The nanobody considered here covers a surface of a DUF2188 domain-containing protein from Bradyrhizobium, made up of a helix, neighboring strands and the loops around them. All structures and binding outcomes below are computed predictions, and none comes from an experiment.

Target sequence: MAEITHFIALSYDRTDGELVPGRQSKCASPAAAIEHAKHLWKTFGHAGAAAIVRTGHPETKTTVLRTYGMVPNDLKQEPPPAPPFQ

Starting nanobody: EVQLVESGGGVVQPGGSLRLSCAASGSISDENIMAWYRQAPGKQRELVALITEAGQIFSADSVKGRFTISRVNAKDTVYLQMNSLRPEDTALYYCYMSLYQSGKLKEYWGQGTLVTVSS

Residues are numbered sequentially along each chain, without an antibody numbering scheme. The target's helix presents P30, A31 and I34 beside the charged E35 and K38, while its strands present T5, F7, T63, L65 and R66. The nanobody meets this surface with its three CDR loops and part of its framework. Every mutation is in the nanobody, and each mutant is compared with the baseline, the best design so far.

## Mutant 1: S59Y and S98A

Following S59Y and S98A, predicted binding to the target is greatly enhanced. In CDR2, S59 grazes target K61, whereas Y59 has no lasting partner. In CDR3, S98 lightly touches target A31 and I34, and A98 brushes only A31. Nanobody F58 also gains contact with target R54. These small shifts do not explain so large a gain, although removing a hydroxyl beside a nonpolar patch may help. Both mutations enter the baseline.

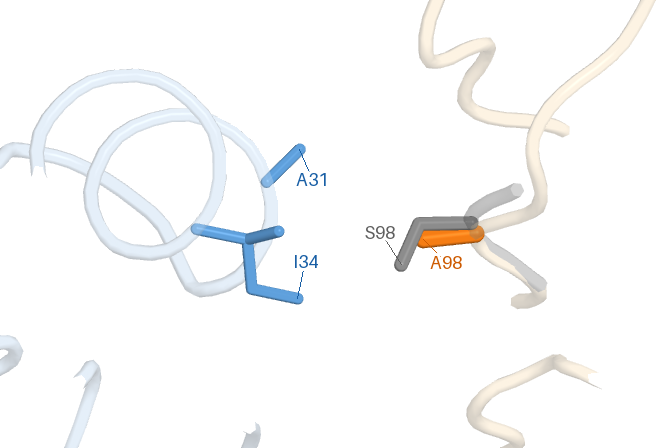
S98A is shown near target A31 and I34, with the old side chain gray, the new one orange and target residues blue. Each close-up shows one of several predicted models, with close polar atoms joined by dashes; only those that persist from model to model count as bonds in the text.

## Mutant 2: L50G and I57V

The L50G/I57V variant probably binds much less strongly, and it cannot be placed reliably on the target. In the baseline's CDR2, L50 rests against target P30 and L65, and the backbone of I57 hydrogen-bonds to target T63. Valine can still offer that backbone bond, whereas glycine removes the entire leucine side chain. L50G is thus the likelier cause, though it is not tested alone. The baseline stands.

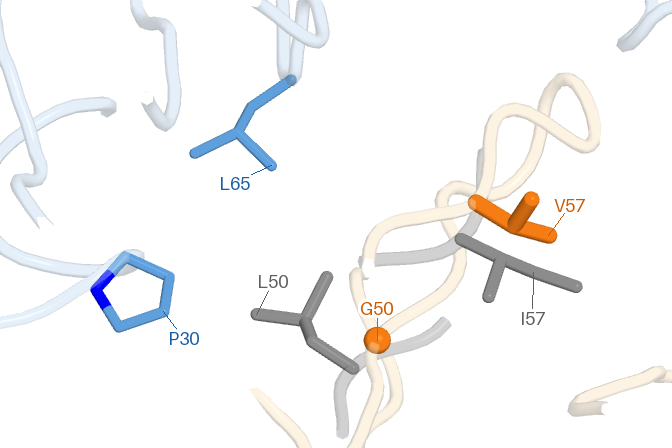
I57V and L50G are shown with target P30 and L65.

## Mutant 3: T52R, G103A and L105V

Owing to T52R, G103A and L105V, the complex is predicted to weaken sharply, and no dependable binding position emerges. T52 in CDR2 normally lies against target L65. In CDR3, L105 covers target A31, I34 and E35, while G103 has no regular partner. A long, charged arginine may suit the leucine surface poorly, and valine may fall short of the helix, but the effects cannot be separated. None is kept.

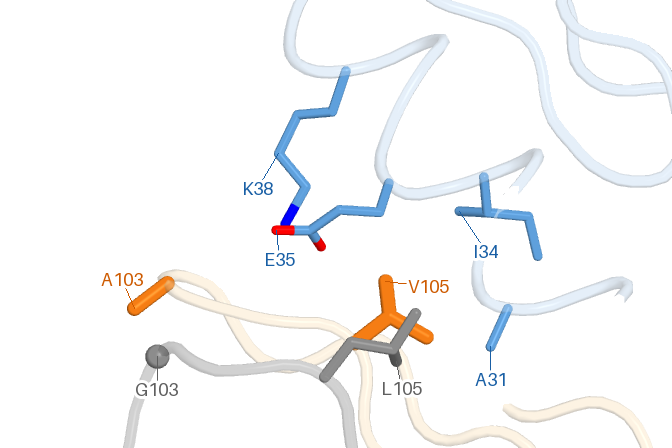
L105V and G103A are shown with target A31, I34, E35 and K38.

## Mutant 4: N32L

Following N32L, modelled binding is enhanced. This CDR1 asparagine only skims target R66, whereas leucine settles against target I34, plausibly shielding that nonpolar side chain from water. Elsewhere, nanobody D61 gains a salt bridge with target K61, Y96 gains a hydrogen bond to the backbone of target A31, and F58 leaves target R54. The benefit may therefore be partly indirect. L32 joins the baseline.

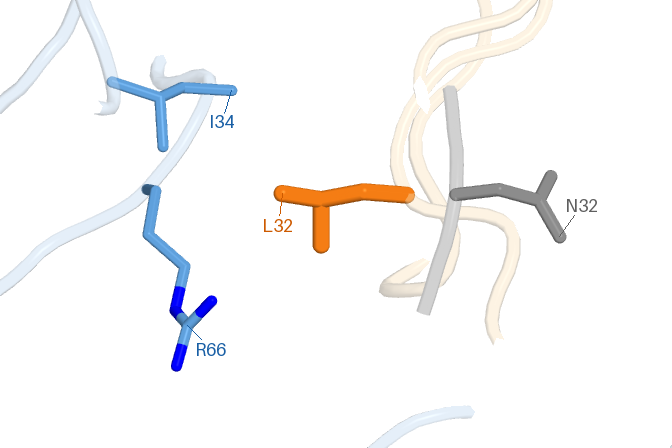
N32L is shown with target I34 and R66.

## Mutant 5: I33V

The I33V variant probably binds about as strongly as the baseline. I33 in CDR1 touches target P30, I34 and L65, while valine, one carbon smaller, retains only P30. The longer reach of isoleucine appears to add little here. The baseline keeps I33.

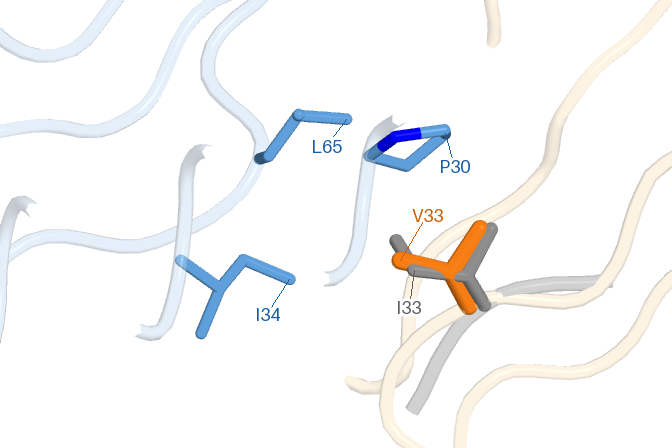
I33V is shown with target P30, I34 and L65.

## Mutant 6: L32V and A54S

With L32V and A54S, the modelled complex stays about as stable as before. Leucine's close contact with target I34 gives way to light valine contacts with I34 and R66. Position 54 in CDR2 has no consistent partner as either alanine or serine. Close packing at position 32 thus seems dispensable in this pairing. Neither mutation is adopted.

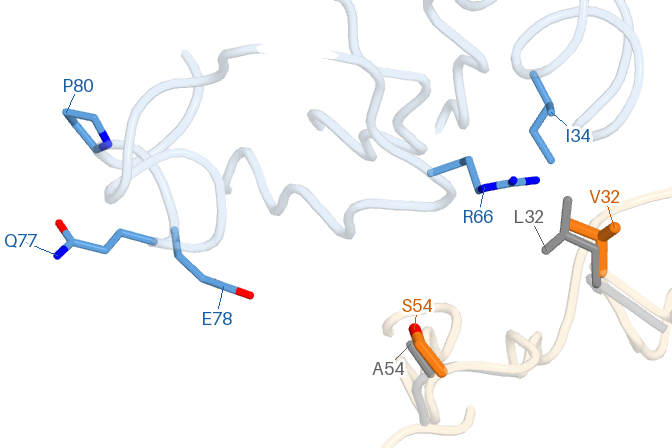
L32V and A54S are shown with target I34, R66, Q77, E78 and P80.

## Mutant 7: I33F

Following I33F, predicted binding is reduced. Phenylalanine keeps contact with target P30 and I34 but misses L65. Nanobody Y96 loses contact with target P30, and D61 loses its salt bridge with target K61, although Y100 gains a hydrogen bond to target E35. Since valine also misses L65 without penalty, the likelier problem is that the bulky ring disturbs the surrounding fit. I33 remains.

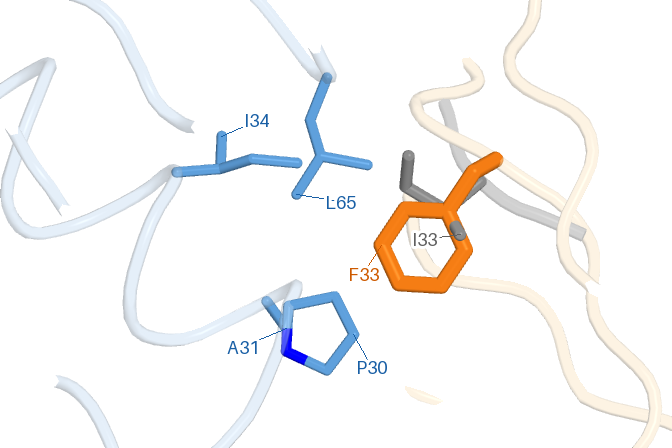
I33F is shown with target P30, A31, I34 and L65.

## Mutant 8: L50Y, F58Y and Y100W

The L50Y/F58Y/Y100W variant probably binds far less strongly, and its placement is uncertain. In the baseline, L50 meets target P30 and L65, F58 in CDR2 lies across target V53, T55 and T63, and Y100 in CDR3 grazes target E35, R66 and Y68. Every replacement is larger, so crowding is a reasonable inference, but its location is unknown. All are discarded.

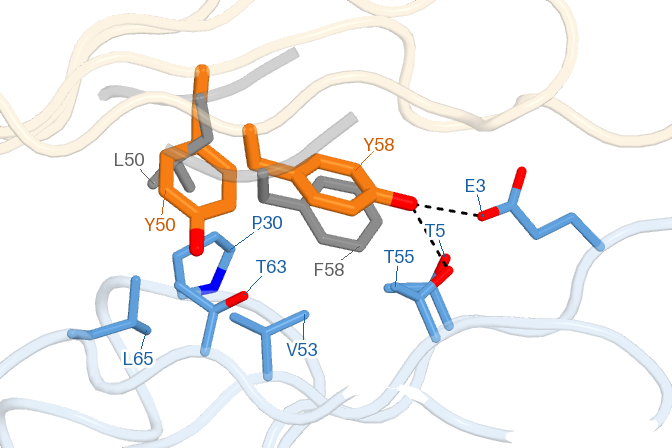
F58Y and L50Y are shown with target residues including P30, V53, T55, T63 and L65.

## Mutant 9: A98S

Owing to A98S, the complex is expected to weaken greatly. Both alanine and serine only brush target A31, so the contacts do not reveal why. Serine's hydroxyl may have to shed water without finding a hydrogen-bond partner. This reversal isolates position 98 and suggests that S98A supplies much of the first mutant's gain. A98 stays.

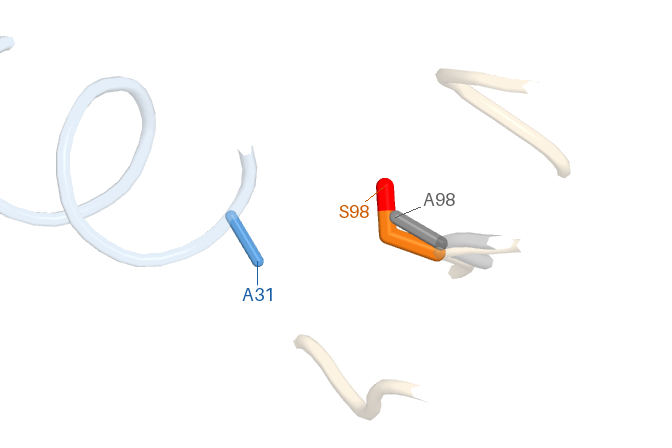
A98S is shown with target A31.

## Mutant 10: I33V, K106G and E107D

Following I33V, K106G and E107D, computed binding is enhanced. V33 again keeps target P30 while giving up I34 and L65. In CDR3, K106 has no stable contact, but G106 comes lightly against target A31. D107 preserves the hydrogen bond of E107 to target S29 while losing its contact with A31. Nanobody L50 also leaves target P30, and F58 leaves target V53.

These mostly reduced contacts do not account for the gain. Because I33V alone is neutral, the CDR3 changes are the likelier source, perhaps by letting the loop sit more comfortably at the start of the helix. All three are carried forward.

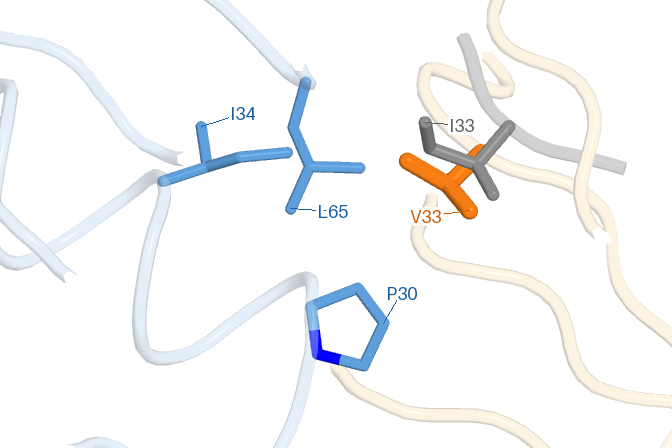
I33V is shown with target P30, I34 and L65.

## Mutant 11: Y59S

The Y59S variant probably binds about as strongly as the baseline. Position 59 now forms a hydrogen bond to target K61 through its backbone, which serine does just as tyrosine does. The ring appears unnecessary, in keeping with position 98 being the more important change in the first mutant. The baseline retains Y59.

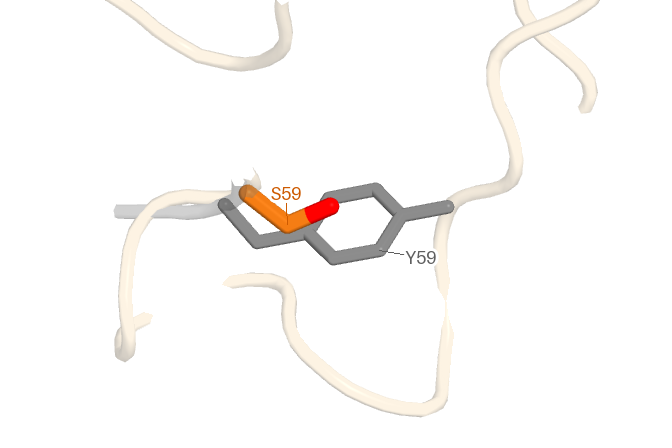
Y59S is shown, with no target residue near enough to be drawn.

## Mutant 12: Y96K and Y100F

Owing to Y96K and Y100F, the predicted complex weakens severely and has no well-defined arrangement. Y96 in CDR3 normally rests on target P30 and hydrogen-bonds to the backbone of target A31, whereas Y100 now only grazes target K38. Replacing the first ring with a flexible, charged lysine seems more disruptive than removing the second one's hydroxyl, but this remains an inference. Both tyrosines stay.

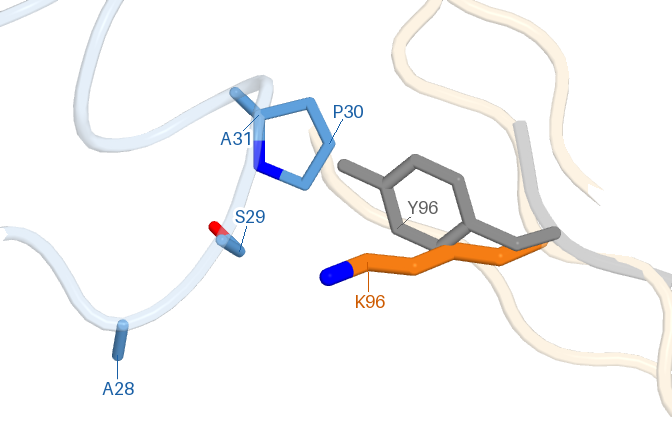
Y96K is shown with target A28, S29, P30 and A31, the mutant being laid onto the baseline's pose.

## Mutant 13: V33T and F58G

Following V33T and F58G, predicted binding is greatly reduced. Valine's firm contact with target P30 becomes a set of glancing threonine contacts with P30, I34 and L65. F58 spans target T55, K61 and T63, but glycine scarcely reaches T63. The nanobody shifts, and its Q56 gains a hydrogen bond to the backbone of target V64. A hydroxyl in a nonpolar patch or a more flexible CDR2 backbone could be responsible. The baseline is unchanged.

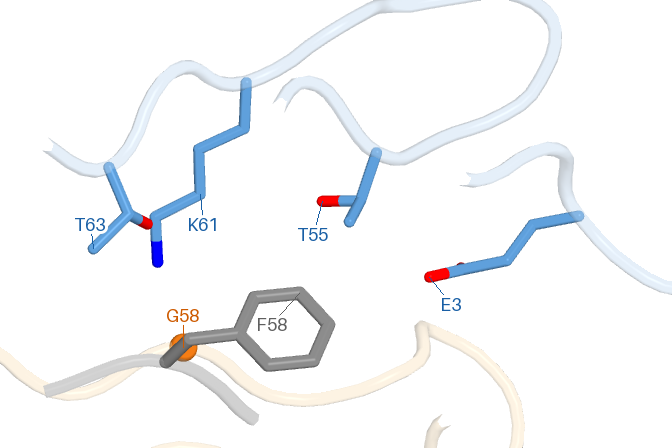
F58G is shown with target E3, T55, K61 and T63.

## Mutant 14: A54W and Y96F

The A54W/Y96F variant probably binds much less strongly. A54 skims target Q77 and P79, and tryptophan presses against Q77. F96 keeps the contact with target P30 but lacks the hydroxyl to bond with the A31 backbone, which bonds to nanobody D107 instead. Nanobody V33 loses target P30, and framework L47 loses target F7. Either the added bulk or the missing hydroxyl may unsettle the interface, and neither mutation is kept.

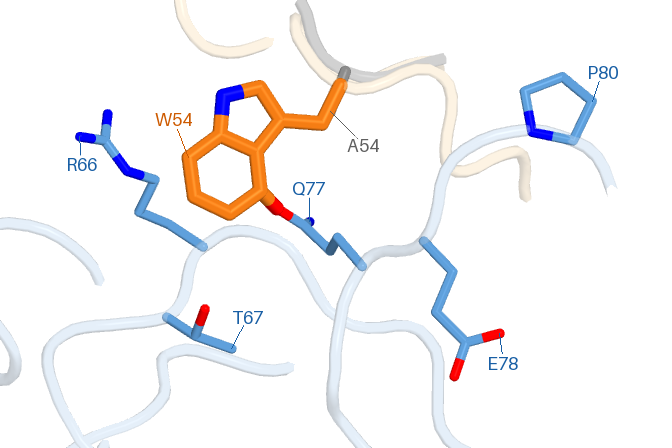
A54W is shown with target R66, T67, Q77, E78 and P80.

## Mutant 15: F58A

Owing to F58A, the complex is predicted to strengthen. Alanine gives up target T55 and K61 but stays against T63. The framework adjusts around it: L47 moves from target F7 to T5, D61 hydrogen-bonds to the backbone of target H57, and the S62 backbone bonds to target E3. Removing the ring may let this part of the nanobody seat better. The poor result for V33T/F58G therefore probably reflects threonine or glycine itself, more than the missing ring. A58 enters the baseline.

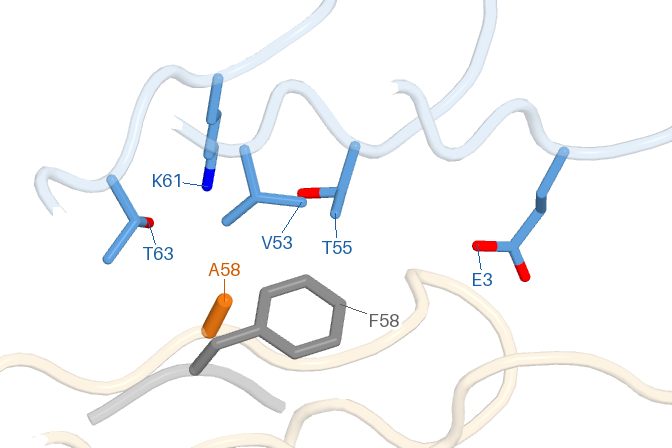
F58A is shown with target E3, V53, T55, K61 and T63.

## Mutant 16: L32I and Y96Q

Following L32I and Y96Q, modelled binding is reduced. Isoleucine preserves the contacts that L32 now makes with target I34 and R66. Glutamine, however, only brushes target P30 and loses the hydrogen bond to the A31 backbone. Nanobody D107 gains a bond to that backbone and rests against A31, apparently without compensating. The contacts point toward Y96Q, although it is not isolated. The baseline holds.

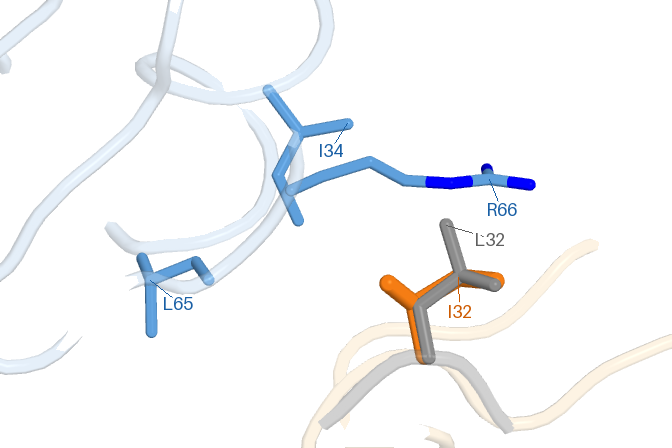
L32I is shown with target I34, L65 and R66.

## Mutant 17: L32D

The L32D variant probably binds about as strongly as the baseline. Aspartate still meets target I34 and replaces leucine's packing against R66 with a salt bridge. Nanobody Y100 gains a hydrogen bond to target R66, and the L105 backbone gains one to target E35. These polar bonds may roughly repay the cost of removing water from a charged group. L32 is retained.

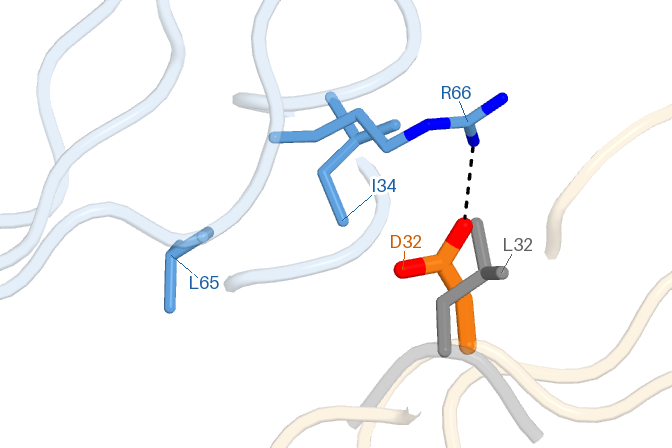
L32D is shown with target I34, L65 and R66.

## Mutant 18: V33M, T52V and I57Q

Owing to V33M, T52V and I57Q, the complex is expected to weaken greatly. Methionine keeps target P30 and extends to L65, which V52 touches just as T52 does. Q57 loses isoleucine's light contact with target T63. Nanobody L50 leaves target L65, and the bonds from D61 to target H57 and from S62 to target E3 disappear, while D107 gains one to the target A31 backbone. The longer methionine may displace its neighbors, but the cause is unresolved. None is adopted.

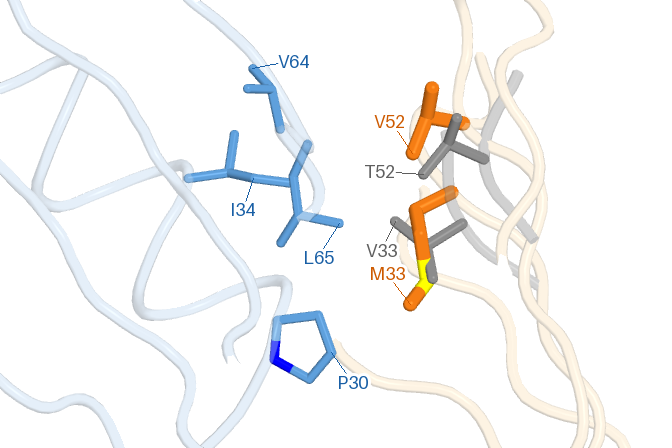
V33M and T52V are shown with target P30, I34, V64 and L65.

## Mutant 19: L32F, I57Q and A98M

Following L32F, I57Q and A98M, predicted binding is greatly reduced, and the nanobody finds no convincing position. In the baseline, L32 lies against target I34 and R66, I57 grazes target T63, and A98 sits directly against target A31. Methionine may not fit where alanine does, although the added ring or the glutamine could also contribute. The baseline remains.

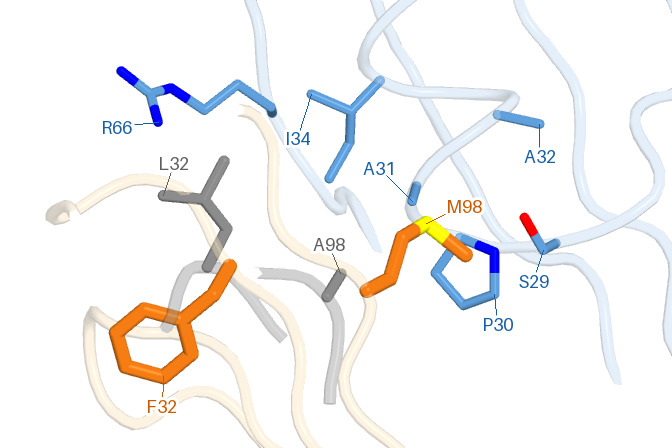
A98M and L32F are shown with target residues including A31, I34 and R66, the mutant being laid onto the baseline's pose.

## The resulting design

The best design overall is mutant 15, which carries N32L, I33V, F58A, S59Y, S98A, K106G and E107D. It is predicted to bind far more strongly than the starting nanobody, and its interface is modelled with confidence.

Final sequence: EVQLVESGGGVVQPGGSLRLSCAASGSISDELVMAWYRQAPGKQRELVALITEAGQIAYADSVKGRFTISRVNAKDTVYLQMNSLRPEDTALYYCYMALYQSGKLGDYWGQGTLVTVSS

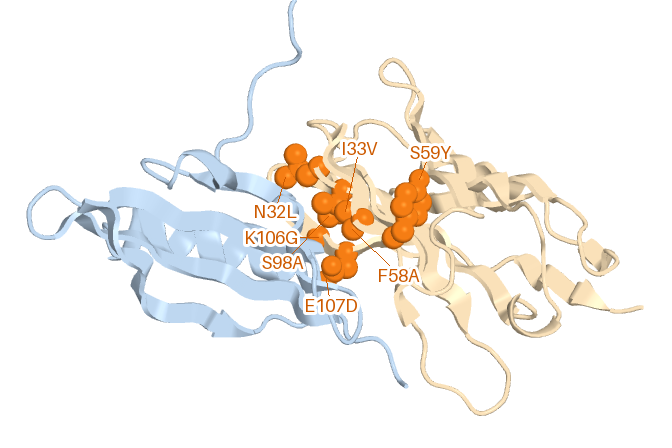
The final complex is shown with the target pale blue, the nanobody pale orange and the side chains that differ from the start as orange spheres.

## What this target asks of a binder

The predictions favor compact, mostly nonpolar side chains against the target helix at P30, A31 and I34. The clearest preference is for alanine over serine at nanobody position 98, facing A31. Position 33 accepts valine or isoleucine against P30, while phenylalanine is disfavored. Position 32, between target I34 and R66, favors leucine over asparagine but also tolerates aspartate and apparently valine.

Nanobody Y96 offers a ring to target P30 and a hydroxyl to the A31 backbone. L105 covers target A31 and I34, and L50 and T52 cover target L65. These seem worth preserving, though their replacements fare poorly only in combination with other mutations. G106 and D107 are favored together, with the aspartate bonding to target S29.

On the strands, the predictions prefer alanine to phenylalanine at position 58, against target T63. Framework L47 then meets target T5, D61 and S62 bond to target E3, and D61 also bonds to the backbone of target H57. Position 59 accepts either tyrosine or serine.

The changes to avoid are added bulk or an unpartnered hydroxyl against the helix and, less certainly, glycine at position 50 or 58. In these predictions, a close fit of modest side chains matters more than extra contacts.